# Side-chain replacements in a minibinder against an actinomycete STAS domain

The surface covered by the binder lies on a STAS domain-containing protein from Actinomycetota. It takes in the target's N-terminal strand, neighbouring strands and loops, and part of a helix, and it mixes hydrophobic side chains with charged ones. Because all structures and outcomes here are model predictions, experiments might show different effects on binding.

Target sequence: MNSFVVVRLDGAALVWTDWTLNGTVAPELYRVLQELLDTGAKPVVIDLVEVPSIDSSAVAVLAAAAVRAGQLGFGLELRLPGGHAIPVRDAAQLRSALMLAYPTAA

Starting minibinder, 90 residues: NFKYIEIDLSSKDEKELEKLKKQIIDLFNSLVPEYERKGFKSKEYEKIANDVVDAFIEEYKKIKEPTFKTIQDVMRFIMKKFKKFIKKFR

Here is the predicted structure of the unmutated complex.
């Protein structure tokens, strides 16, 4: 069973899952992240600590969120396995962080 | 199938705490499909779910100034605890 949990606190939103992020879930992940950003969630925190793997589809969706956040002037934060929380400034920085945490993401 | 569950942690008054309990129960029900729930007597599942929610609410009440780290830690804690209980009965 694939699930995304969205937690809201004082205008911020955290998106969490413990499932592999691949092409099967990428379209819905895109919709969820874009809707949160478009409705003004500040910041959006993407919690990947329990995510065992991602693929290029998921990377593209997360990068699109970084682009949208930059256009809106909103914060996007990424929490990676190992517990590091990274404020994401743009898609290139996000891709670099993901490649370090998930070397096989292509 | 994909499921989307939304939880709002912005308030601690009694009315909002009851709403939060319901939201978390809905989350747990989304994580344990009807097939897996068949492995429980219905009263046992409800007891486990309510016990975990009550433990979460007690921890939530202790949080005076919630932060993003607090939200992440709370979510990880309740999901791990609930999945551990469910795995034990499967």
């Amino acid at each position: 069973m694939n699930s995304f949990v969205v937690v809201r606190l004082d205008g911020a939103a955290l998106v969490w899952t413990d499932w592999t992020l691949n092409g099967t879930v990428a379209p819905e992940l895109y919709r969820v992240l874009q809707e949160l950003l478009d409705t003004g969630a500040k910041p959006v925190v993407i919690d990947l600590v329990e995510v065992p793997s991602i693929d290029s589809s998921a990377v593209a969706v997360l990068a699109a969120a970084a682009v949208r956040a930059g256009q809106l002037g909103f914060g996007l934060e990424l929490r990676l396995p190992g517990g590091h929380a990274i404020p994401v400034r743009d898609a290139a920085q996000l891709r670099s962080a993901l490649m370090l945490a998930y070397p096989t993401a292509a | 199938n994909f499921k989307y569950i939304e939880i709002d942690l912005s308030s601690k008054d009694e009315k909002e705490l009851e709403k939060l309990k319901k939201q978390i129960i809905d989350l747990f029900n989304s994580l344990v499909p009807e097939y897996e729930r068949k492995g429980f007597k219905s009263k046992e599942y409800e007891k486990i779910a309510n016990d975990v929610v009550d433990a979460f609410i007690e921890e939530y009440k202790k949080i005076k100034e919630p932060t993003f780290k607090t939200i992440q830690d709370v979510m990880r804690f309740i999901m791990k605890k609930f999945k551990k209980f469910i795995k034990k009965f499967r």

The starting design cannot be placed reliably on the target and serves as the first running best. Each mutant is made from, and compared with, the running best of the moment.

## p.Lys69Val

Relative to the running best, p.Lys69Val is not predicted to alter the association with the target. The replacement trades a long, positive side chain in the binder's fourth helix for a short, branched one. Neither version has a dependable binding mode, so there are no contacts to interpret, and Lys69 stays.

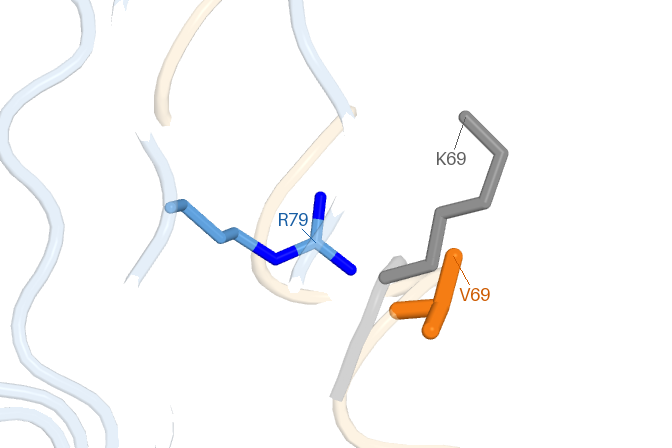
The p.Lys69Val replacement beside target Arg79, with the old side chain in gray, the new one in orange and the target in blue. These views use one predicted model apiece and draw its polar contacts as dashes; the text follows the consensus of the predictions, so the two can differ.

## p.Phe2Ile/p.Ala49Ile

The predicted effect of p.Phe2Ile/p.Ala49Ile on binding is null. One isoleucine replaces an aromatic residue in the binder's N-terminal loop, and the other adds bulk to its third helix. The placement remains uncertain, and neither replacement is kept.

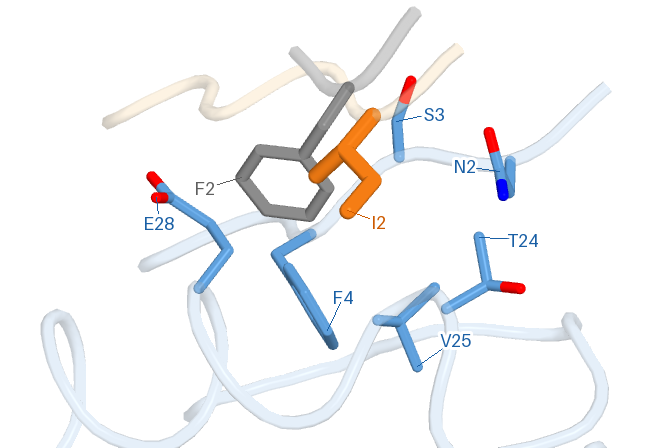
The p.Phe2Ile replacement with target residues including Phe4, Val25 and Glu28.

## p.Tyr4Thr

Carrying p.Tyr4Thr, the modelled complex appears more stable than the running best. The binder now adopts a defined position, with Thr4, in its first strand, resting against target Val6 and Val32 and hydrogen-bonding to target Glu28. Threonine favors strands and offers both a methyl and a hydroxyl group, which plausibly suits this mixed site better than a bulky ring. The mutant becomes the running best.

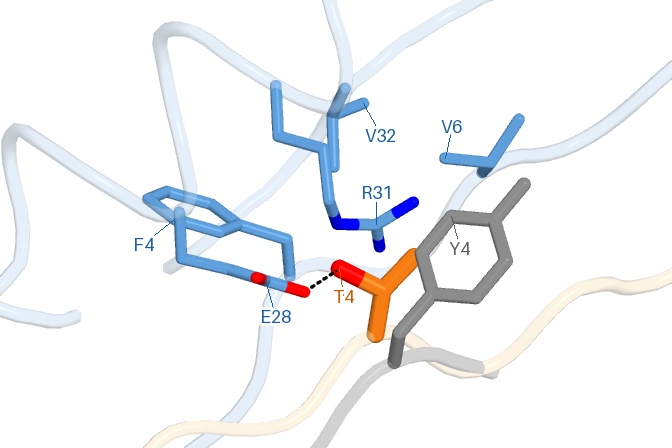
The p.Tyr4Thr replacement with target Phe4, Val6, Glu28, Arg31 and Val32.

## p.Ile7Tyr

Relative to the running best, p.Ile7Tyr is predicted to weaken the association greatly. Binder Ile7 lies against target Val5 and forms main-chain hydrogen bonds with target Val6 and Arg8, pairing the strands of the two proteins. With tyrosine, the binder can no longer be placed with confidence. The ring is probably too large for this position, and Ile7 is retained.

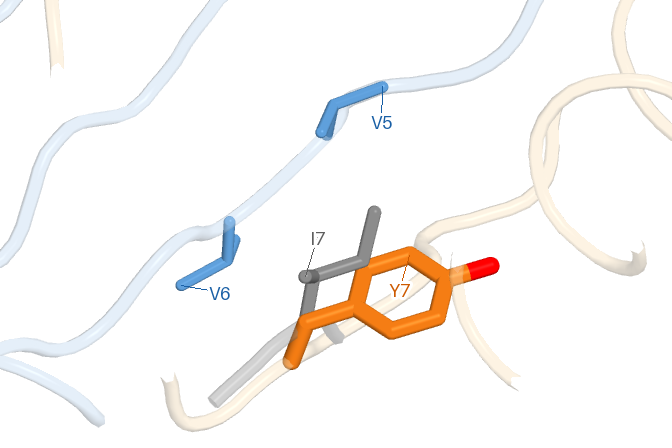
The p.Ile7Tyr replacement next to target Val5 and Val6.

## p.Phe2Ala/p.Gln72Ser

The computed effect of p.Phe2Ala/p.Gln72Ser on binding is favorable. Binder Ala2 keeps the phenylalanine's contacts with target Asn2, Phe4, Val25 and Glu28, giving up Ser3 and Trp19. In the fourth helix, Gln72 only grazes target Leu14 and Asp47, whereas Ser72 hydrogen-bonds to target Asp47 and Arg79.

Binder Pro66, Ile71 and Met75 also come to rest on target Leu9, Val7 and Val5, respectively, although Thr4 leaves target Val6. The smaller side chains may let the helix settle closer, but their contributions cannot be separated. Both are carried forward.

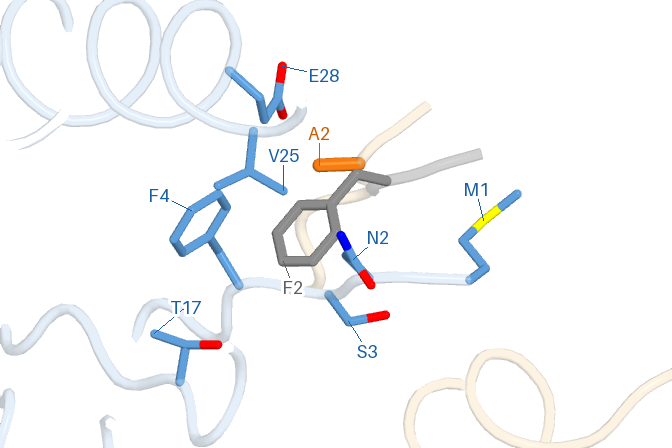
The p.Phe2Ala replacement with target residues including Asn2, Phe4, Val25 and Glu28.

## p.Ile5Glu/p.Leu9Ala

With p.Ile5Glu/p.Leu9Ala, the predicted complex appears less stable than the running best. Main-chain bonds persist from binder position 5 to target Phe4 and Val6, and from position 9 to target Arg8. Alanine, however, lacks the reach of binder Leu9 to target Val7. That lost packing, the lower strand propensity of glutamate, or both could be responsible, and the pair is discarded.

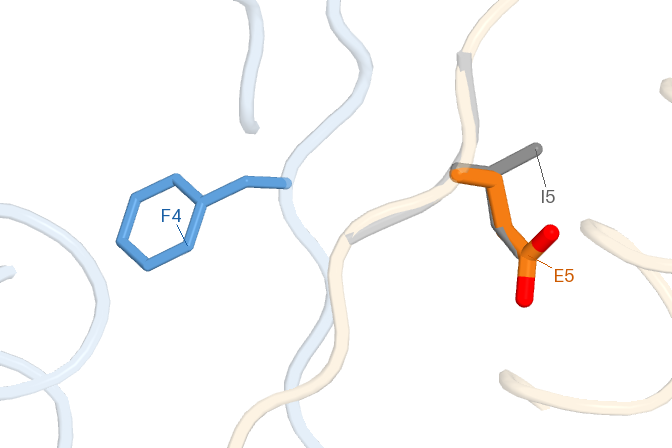
The p.Ile5Glu replacement beside target Phe4.

## p.Leu31Ile/p.Pro66Gly

Relative to the running best, p.Leu31Ile/p.Pro66Gly weakens the computed association. Leu31, in the binder's first helix, brushes target Met1, Ser3 and Trp19, while Ile31 makes no lasting contact. Glycine nearly abolishes the packing of binder Pro66 on target Leu9 and probably loosens its loop. Either change could account for the decline, and neither is adopted.

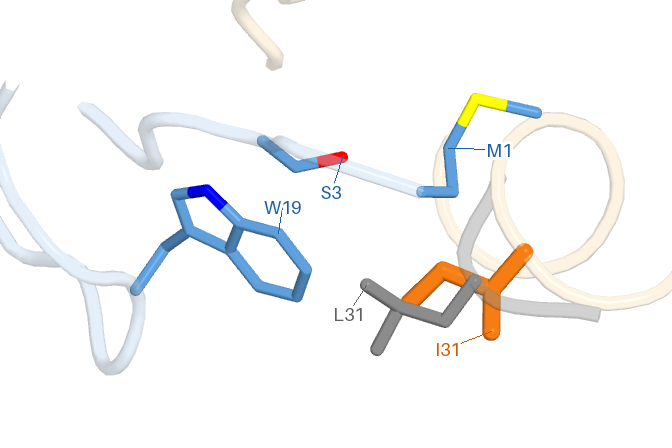
The p.Leu31Ile replacement with target Met1, Ser3 and Trp19.

## p.Ala2Val

The p.Ala2Val replacement has essentially no predicted effect on binding. Valine meets the same target residues as alanine, namely Asn2, Phe4, Val25 and Glu28. The site seems to tolerate a little more hydrophobic bulk without rewarding it, so Ala2 remains.

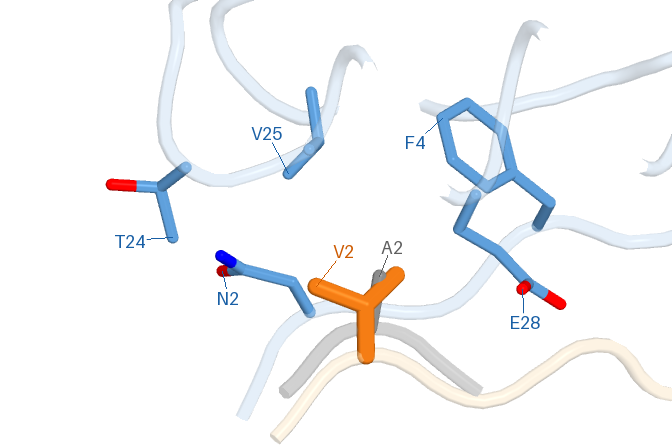
The p.Ala2Val replacement with target Asn2, Phe4, Thr24, Val25 and Glu28.

## p.Lys3Ile/p.Ser10Tyr

Carrying p.Lys3Ile/p.Ser10Tyr, the modelled complex appears less stable than the running best. Binder Ile3 keeps the main-chain bond to target Phe4 but loses the lysine's bond to Asn2 and its packing on Met1. Binder Ser10 hydrogen-bonds to the backbone of target Asp10, a residue that Tyr10 scarcely reaches. Binder Thr4 also slips off target Phe4. The strand pairing may be fraying at both ends, and the running best stands.

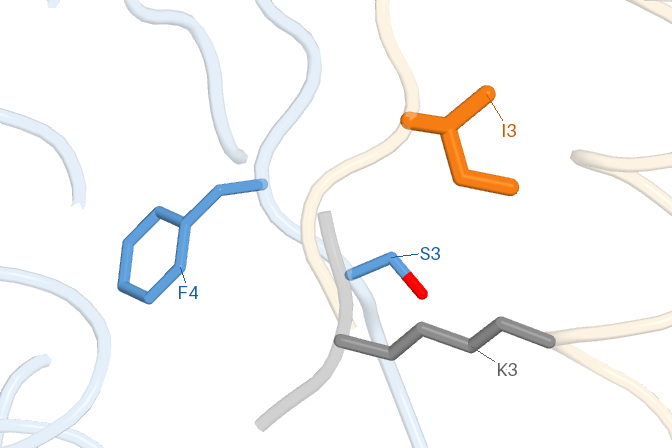
The p.Lys3Ile replacement near target Ser3 and Phe4, with the old binder superimposed on the new pose.

## p.Met79Ala

Relative to the running best, p.Met79Ala is expected to weaken the association. This position in the binder's fourth helix touches target Trp16 with either side chain. The losses lie elsewhere, as binder Leu27 leaves target Val5 and binder Ser30 stops hydrogen-bonding to target Ser3. Methionine's bulk may therefore support the surrounding interface, and it is retained.

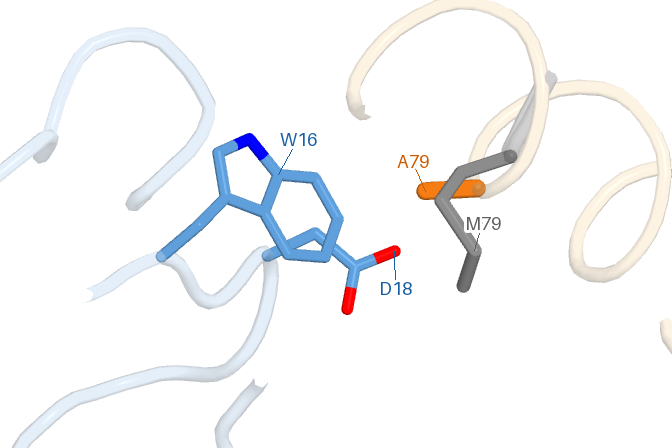
The p.Met79Ala replacement with target Trp16 and Asp18.

## p.Ile7Leu

The predicted effect of p.Ile7Leu on binding is favorable. Like isoleucine, leucine sits against target Val5 and makes main-chain bonds to target Val6 and Arg8, so the contacts do not explain the gain. Taken with the tyrosine mutant, the result suggests a snug, shape-sensitive site for an aliphatic group. Leu7 joins the running best.

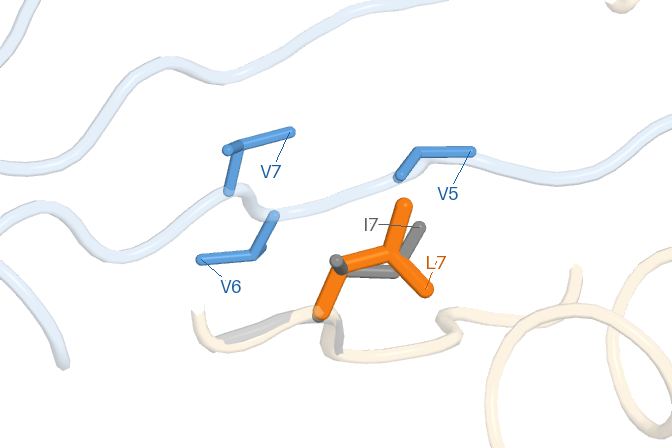
The p.Ile7Leu replacement with target Val5, Val6 and Val7.

## p.Ile5Tyr/p.Glu14Pro

With p.Ile5Tyr/p.Glu14Pro, the computed complex appears more stable than the running best. Binder Tyr5 preserves the main-chain bonds to target Phe4 and Val6 and adds packing on target Ser3. Binder Leu31 gains contact with target Met1, while binder Ser30 loses its hydrogen bond to target Ser3.

Position 14, in the binder's first helix, has no persistent target contact in either form, so any effect of proline is presumably indirect. Neither replacement is tested alone, and both are kept.

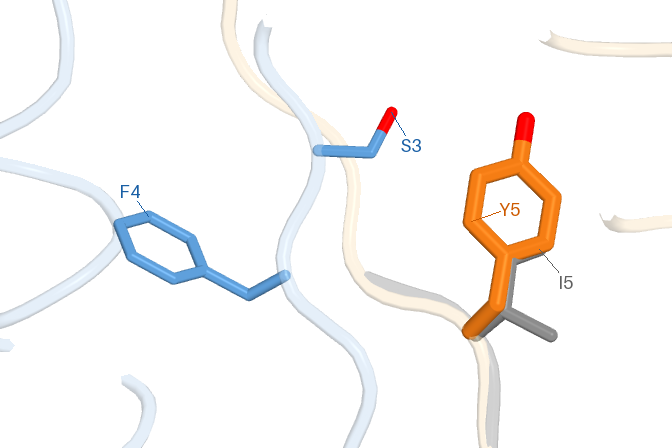
The p.Ile5Tyr replacement with target Ser3 and Phe4.

## p.Lys3Thr

Relative to the running best, p.Lys3Thr leaves the predicted association about the same. Binder Thr3 retains the main-chain bond to target Phe4 and adds one to target Asn2. The position seems to work mainly through its backbone, with no evident need for a positive charge. Lys3 stays.

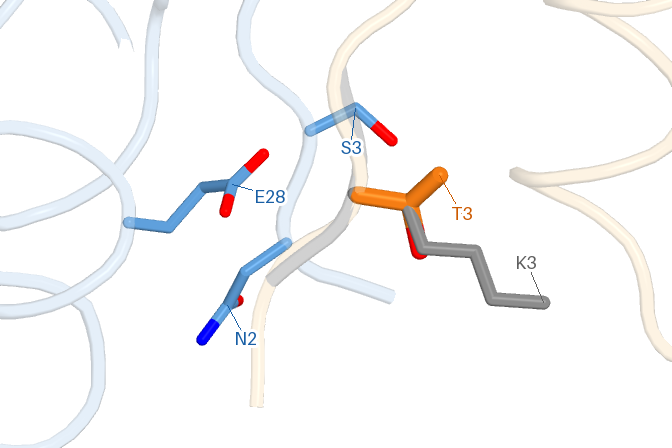
The p.Lys3Thr replacement with target Asn2, Ser3 and Glu28.

## p.Ala2Lys

The computed effect of p.Ala2Lys on binding is unfavorable. Lysine keeps contact with target Val25 but loses Phe4 and Glu28, forming no salt bridge despite the nearby acid. Farther away, binder Lys80 loses its salt bridge to target Glu50. A long, charged side chain apparently fits here less well than alanine or valine, and Ala2 is retained.

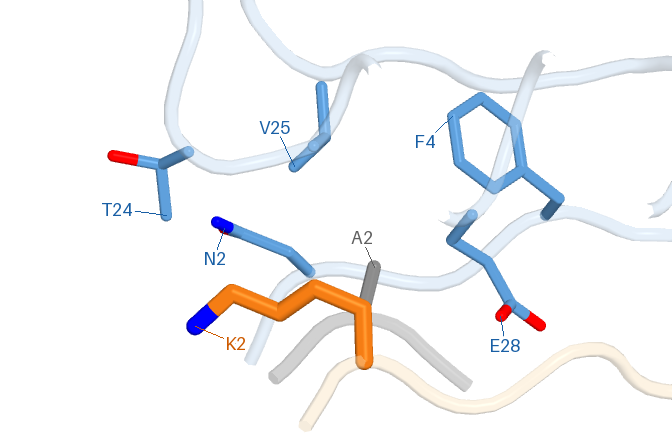
The p.Ala2Lys replacement with target Asn2, Phe4, Thr24, Val25 and Glu28.

## p.Glu6Leu

Carrying p.Glu6Leu, the modelled complex appears about as stable as the running best. Glu6, in the binder's first strand, lies along target Arg8 and forms a salt bridge with it. Leucine gives up the charge pair but packs on both Arg8 and Val6 of the target. The hydrophobic gain may offset the electrostatic loss, and Glu6 remains.

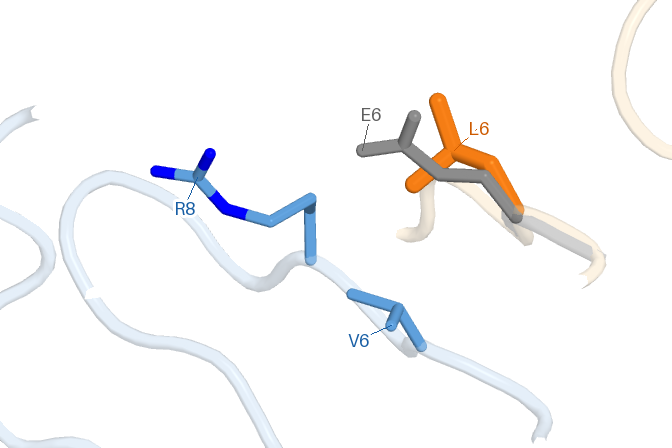
The p.Glu6Leu replacement with target Val6 and Arg8.

## p.Leu9Met

Relative to the running best, p.Leu9Met is predicted to strengthen the association. In the loop after the binder's strand, both residues contact target Val7 and form a main-chain bond to target Arg8. The unchanged contacts leave the gain unexplained, although flexible methionine may fit the valine more closely. Met9 is carried forward.

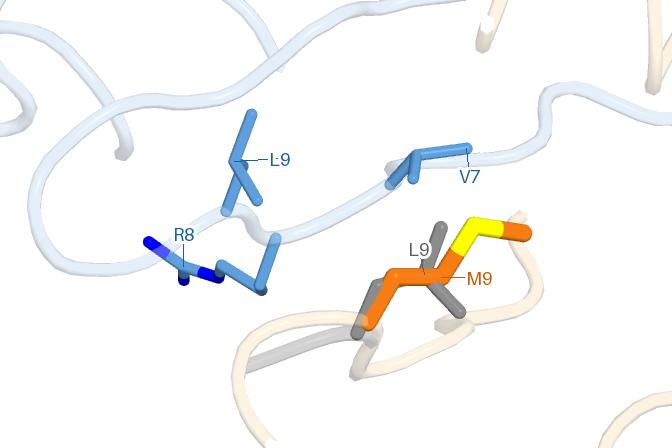
The p.Leu9Met replacement with target Val7, Arg8 and Leu9.

## The resulting design

The best design overall carries p.Phe2Ala/p.Tyr4Thr/p.Ile5Tyr/p.Ile7Leu/p.Leu9Met/p.Glu14Pro/p.Gln72Ser. It is predicted to bind far better than the starting design, and its interface is modelled with confidence.

Final sequence: NAKTYELDMSSKDPKELEKLKKQIIDLFNSLVPEYERKGFKSKEYEKIANDVVDAFIEEYKKIKEPTFKTISDVMRFIMKKFKKFIKKFR

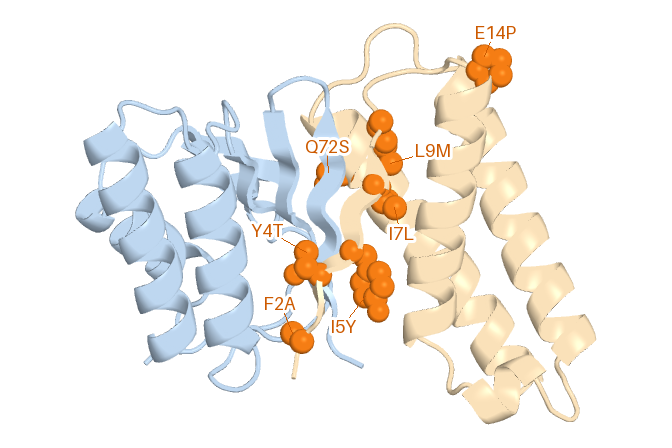
The whole final complex, with the target in pale blue, the binder in pale orange and side chains that differ from the start as orange spheres.

## What the predictions favor on this target

The predictions favor a binder strand paired with the target's N-terminal segment, through main-chain bonds from binder positions 3, 5, 7 and 9 to target Asn2, Phe4, Val6 and Arg8. Position 2 suits a small nonpolar residue, and position 4 a threonine that reaches target Glu28 and Val32. Leucine is preferred at 7 and methionine at 9, over target Val5 and Val7. Position 3 accepts lysine or threonine, and position 6 glutamate or leucine. Tyr5 belongs to the favored design, though its own contribution is unresolved.

The fourth helix and its preceding loop carry most of the remaining interface. Binder Pro66, Phe68, Ile71, Met75 and Met79 cover a hydrophobic patch that includes target Val7, Leu9, Leu14, Trp16 and Val45, while the small, polar Ser72 bonds to target Asp47. Binder Arg76 and Lys80 pair with target Glu50, and binder Lys83 with target Asp18. Of these helix and loop residues, only Met79 is tested by a single replacement.

The predictions argue against tyrosine at binder positions 4 and especially 7, lysine at 2 and alanine at 79. They also disfavor p.Ile5Glu/p.Leu9Ala, p.Leu31Ile/p.Pro66Gly and p.Lys3Ile/p.Ser10Tyr, each known only as a pair and each thinning the contacts around the paired strands.